Student: The target is a DUF4385 family protein, possibly just one domain of it: MGDRSTDTDDGPEYGIDFRANPAEYDIGRGEEGVFKIEPYKSELLPLWSYKDEAAAAASAEAIYDQYEQYRANDEFPGMDMARKYLQMGYTRAMRYAKYPGGQKYDEDGTERDPEQWADPDKREAALVFESYWERVREDDVYQQAKERHRERTAEP

The starting design is a 65-residue minibinder: QDFDDFFFFFPNARDFLQFIFRQMEHDMKVLARNGGNPREREALMEFYQDMLQDYRDYVRYLRRR

Co-folded model of the target and the binder:
């Protein structure tokens, strides 16, 4: 019998296979969300990049292709993880598009004034991710799978 | 909860760094086991570098308040 972990509150837990146990997936969890949702994190995160428009286009397309695979296999946690990475691509690229170097606050903690399209390549990257993110949100199959998941996990 | 809201739960840099490095170690082990190519490794490093930069920006915001 193994020893108990002494880092019970701080450690990442990677013992759940969410493909095999989709009911364990929590749509709204912040701090344990995207970091611990295997196998989907390992399948999606290496595809994610927003460093320039071309990288963002390839990345968003690859993530959306993976979304379609999850969709075809009715793997809602995978579908939702793909949606989250598309959204994250948008929000991160948009921050660089608005603020030089992506830094909203100066060394004194004062918010910088946003520039109109401080980084045009990041603006284009953000638009690519937004387009794919919107496709997922408008997909009736996604919305039905999400509702089905909420019903599955809401029962006491 | 968006991914970005996650940073608000780590007002302590030590706790944030400890959590992030454990996640990065896990991800790098998984990538290595699956034969990850250099592009996939770069994507992982880009993700974690960006998270560390965003946390530094968040810490600056907290010090002003």

Where does it sit?

Tutor: Its two helices and N-terminal loop lie against target helices carrying F35, L45 and R92, and the loops around Y14, W48 and Y105. All structures and changes in binding here are predicted, not measured.

Student: Binder R22, in helix 1, hydrogen-bonds to the backbone of target D10. What does R22E do?

Tutor: Predicted affinity decreases sharply, and the mutant cannot be placed reliably. Glutamate cannot donate that bond and is probably repelled by this acidic stretch.

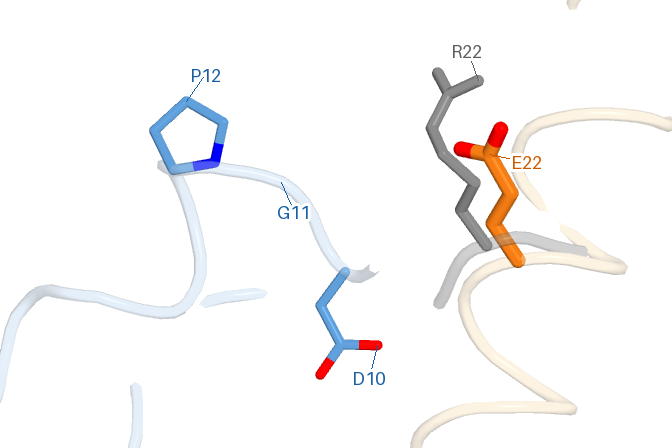
R22E near target D10, G11 and P12, with the old side chain gray, the new one orange and target residues blue. In every panel, a dashed line is a polar contact in that particular model; the description keeps to bonds found in a majority of the models.

Student: And R64K, where the end of helix 2 rests against target G109?

Tutor: Predicted binding is essentially unchanged. Lysine touches target D108 and G109 and hydrogen-bonds to T110, apparently an even exchange.

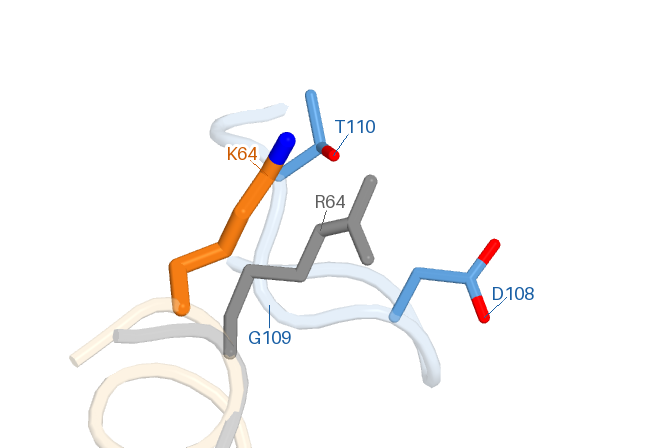
R64K with target D108, G109 and T110.

Student: E42, in helix 2, forms a salt bridge with target K51. What about E42P?

Tutor: It is computed to be unfavorable. Proline makes no lasting contact, and binder E40 leaves target P46. Losing the charge pair and straining the helix may both contribute.

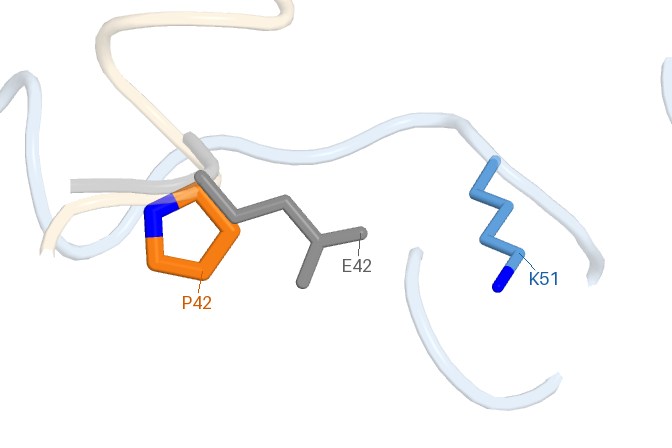
E42P with target K51.

Student: Nearby, L44 leans on target L45. How does L44I fare?

Tutor: Predicted affinity increases, making this the running best. Isoleucine still touches L45, while binder F3 reaches target Q87 and binder D5 pairs with target K104. The branched shape may fit better, though the local contacts don't show why.

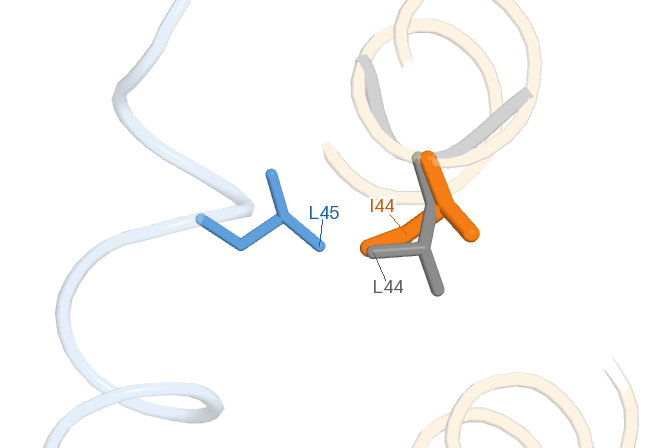
L44I with target L45.

Student: L52, also in helix 2, has no persistent target contact. And L52I?

Tutor: The modelled interaction is about as strong, so leucine stays. Isoleucine is also off the interface, which likely explains the tolerance.

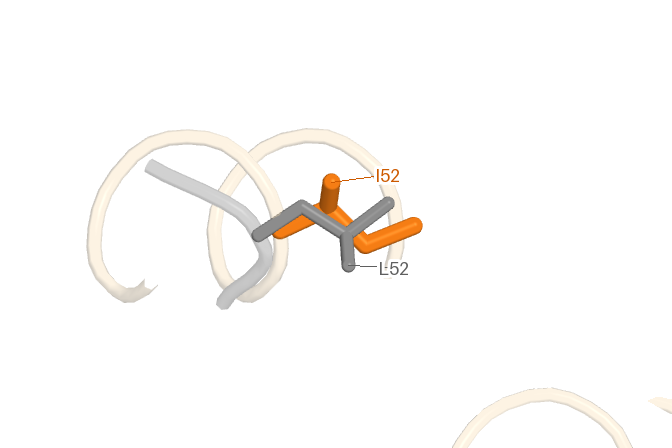
L52I, with no target residue close enough to draw.

Student: In helix 1, H26 lies against target Y14 and E38, hydrogen-bonding to the latter. What follows from H26N?

Tutor: The mutant is predicted to bind far more weakly, with no dependable placement. Asparagine can hydrogen-bond, but probably cannot match the ring's reach and packing.

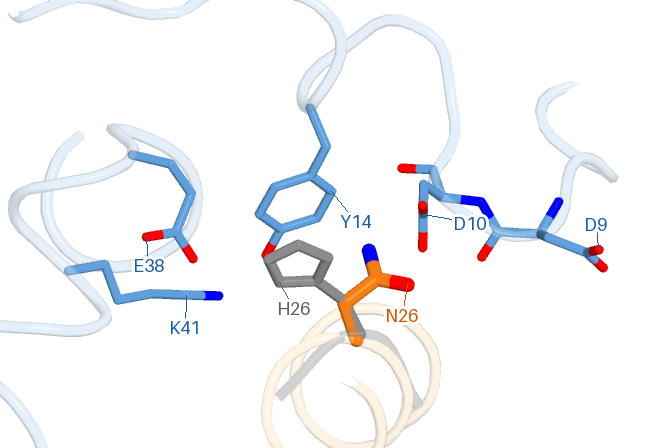
H26N laid onto the earlier pose, with target residues including Y14, E38 and K41.

Student: Q1, at the binder's tip, holds no regular contact. What does Q1M bring?

Tutor: No appreciable change in predicted affinity, so it is not kept. Methionine touches target V34 and its backbone bonds to T91, but the loop gives up contacts with target Q87 and K104, perhaps cancelling the gain.

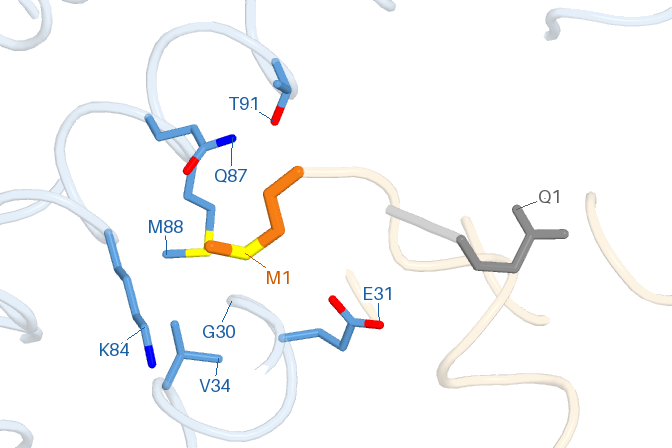
Q1M with target residues including V34 and T91, the old binder laid onto the new pose.

Student: A43, in helix 2, sits against target P46. And A43N?

Tutor: The modelled interaction gets stronger, and A43N joins L44I in the running best. Asparagine keeps that packing, hydrogen-bonds to the P46 backbone and reaches target W48. Binder L31 and I44 also meet P46, suggesting a snugger fit around it.

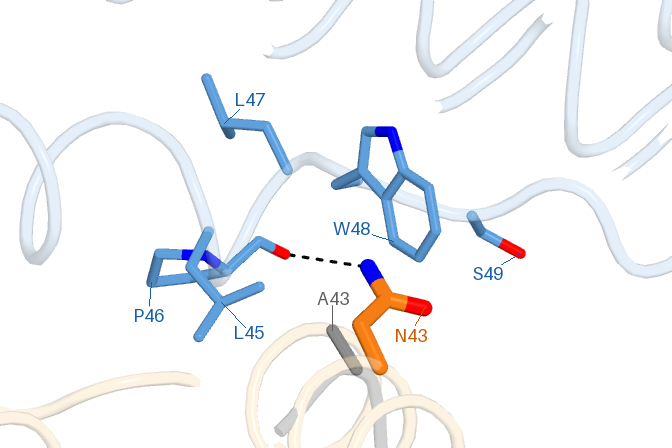
A43N with target L45 through S49.

Student: D27, in helix 1, pairs with target K41 but lies near the like-charged E38. What about D27M?

Tutor: It is computed to be strongly unfavorable. Methionine settles on target F35, the binder shifts, and its F6 and F19 lose F35. The salt bridge seems to hold the helix in register, outweighing any repulsion.

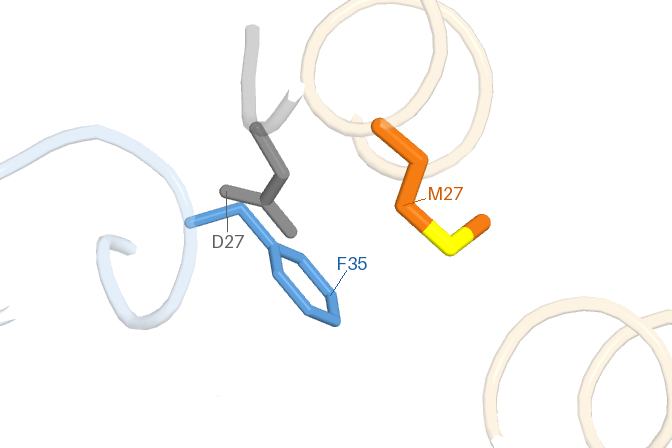
D27M with target F35, the old binder laid onto the new pose.

Student: One turn away, Q23 hydrogen-bonds to target Y14 and K41. How does Q23R do?

Tutor: Predicted affinity decreases steeply. Arginine keeps the Y14 bond but puts positive charge beside K41, and binder H26 loses its bond to target E38. Repulsion and bulk probably disrupt this polar cluster.

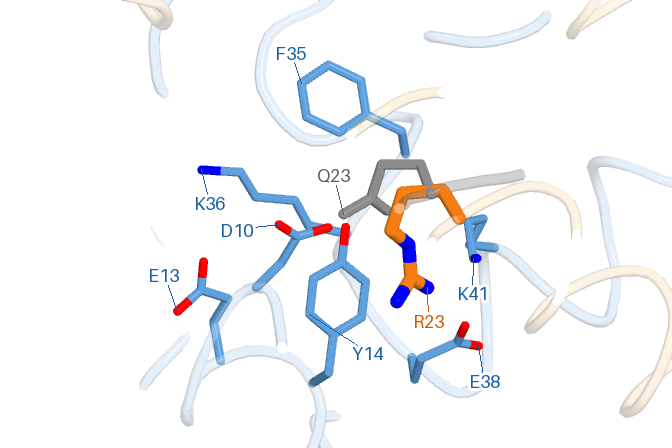
Q23R with target residues including Y14, E38 and K41.

Student: And Q23S, replacing the same glutamine between Y14 and K41?

Tutor: Predicted binding holds level, and glutamine stays. Serine makes both hydrogen bonds, so neutral polarity seems to matter more than length.

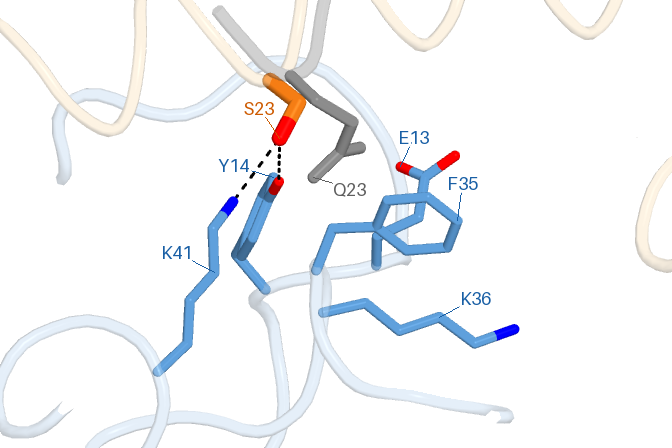
Q23S with target residues including Y14, F35 and K41.

Student: Back to R64, against target G109. What does R64G do?

Tutor: This mutant is predicted to bind more tightly and becomes the running best. Glycine's backbone hydrogen-bonds to that of target D108, and binder D57 regains a bond to the K104 backbone. Glycine may let the helix end approach this loop in a way neither arginine nor lysine allows.

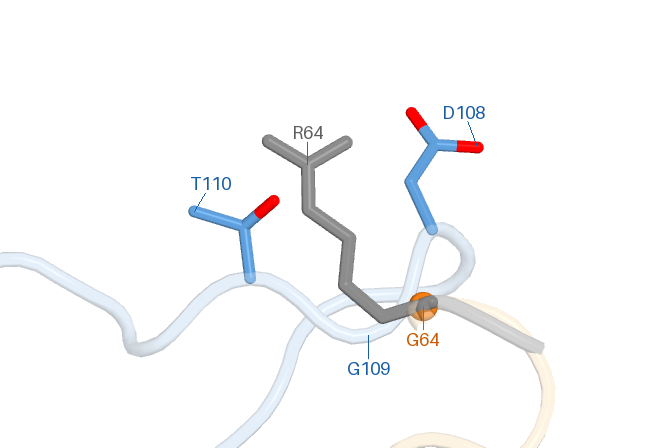
R64G with target D108, G109 and T110.

Student: F19, in helix 1, packs against target F35. What about F19I?

Tutor: The modelled interaction gets much weaker. Isoleucine only grazes F35, and the binder's N-terminal loop loses backbone bonds to target E31 and T91. An aromatic ring probably covers F35 better.

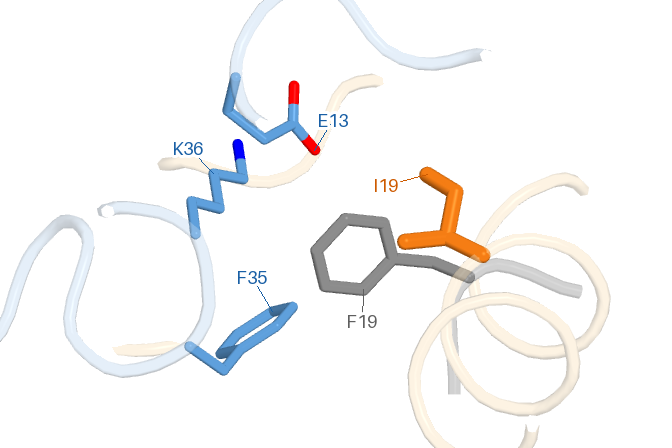
F19I with target E13, F35 and K36.

Student: In that loop, D4 touches target T91, makes backbone bonds to R92 and R95, and pairs with R95 and K104. And D4R?

Tutor: Predicted affinity decreases. Arginine hardly reaches R95, and the salt bridges vanish, as expected for a positive side chain facing a positive patch.

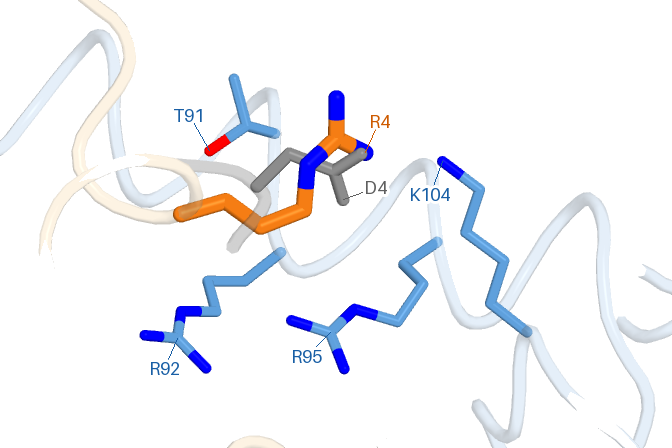
D4R with target T91, R92, R95 and K104.

Student: Q1 now just brushes target E31. What does Q1M do in this background?

Tutor: Here it is computed to be unfavorable. Methionine finds no stable partner, and binder D2 and F3 lose backbone bonds to target T91 and E31. The earlier background lacked those bonds to lose, which may explain the difference.

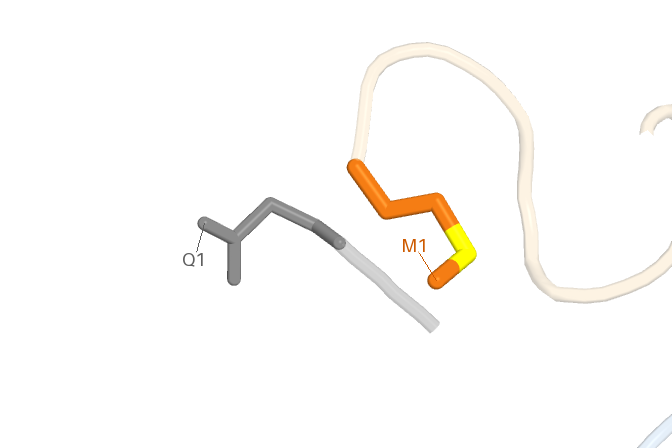
Q1M, with no target residue near enough to show.

Student: F3 nestles among target G30, E31, V34, K84, Q87, M88 and T91, with backbone bonds to E31 and R92. What about F3K?

Tutor: The mutant is predicted to bind more weakly. Lysine leaves that pocket and ends up near the like-charged target R95. The pocket likely prefers a broad, nonpolar ring.

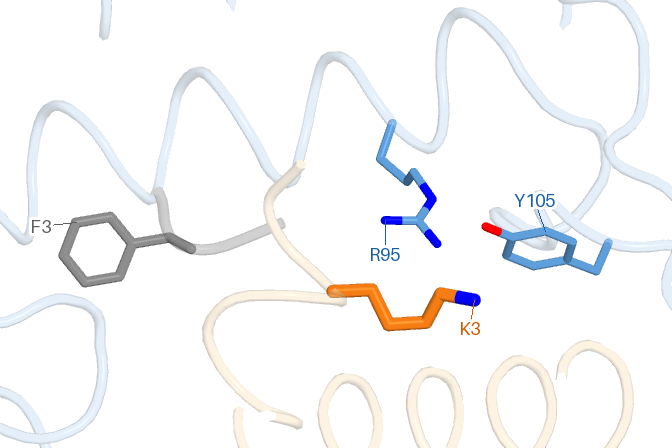
F3K with target R95 and Y105, the old binder laid onto the new pose.

Student: Y61, in helix 2, lies against target Y105. And Y61F?

Tutor: The modelled interaction gets weaker. Phenylalanine still packs against Y105, so the local contacts leave the hydroxyl's role unexplained. The distant N-terminal loop again loses backbone bonds, hinting that its placement is fragile.

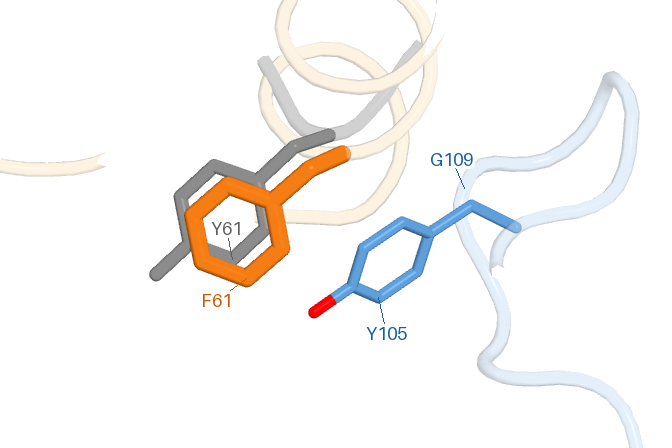
Y61F with target Y105 and G109.

Student: Which design is best overall?

Tutor: The one carrying L44I, A43N and R64G, predicted to bind far more tightly than the start, with a confidently modelled interface: QDFDDFFFFFPNARDFLQFIFRQMEHDMKVLARNGGNPRERENIMEFYQDMLQDYRDYVRYLRGR

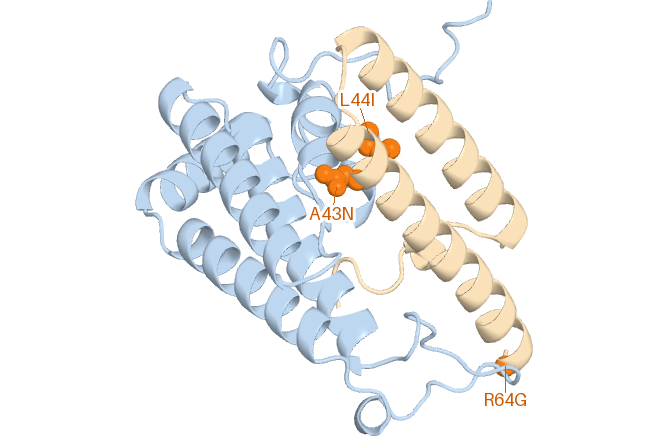
The final complex, target pale blue and binder pale orange, with side chains that differ from the start as orange spheres.

Student: What does this target want from a binder?

Tutor: The predictions favor aromatic rings at binder F3, in the pocket by target M88, and F19, against target F35. Binder F6, F47 and M51 also cover F35, though no replacement tests them.

On helix 1, they favor arginine over glutamate at 22, a neutral polar side chain at 23, histidine at 26 and aspartate at 27, the last three serving target Y14, E38 and K41. Acidic residues suit binder position 4, facing target R95 and K104, and position 42, facing K51. Helix 2 does best with asparagine at 43 and isoleucine at 44 around target P46, tyrosine at 61, and glycine at 64 beside target D108.

They disfavor placing positive charge beside target K41 or R95, trading the K41 salt bridge for nonpolar contact, putting proline at 42, and giving up the rings at 3, 19 or 26.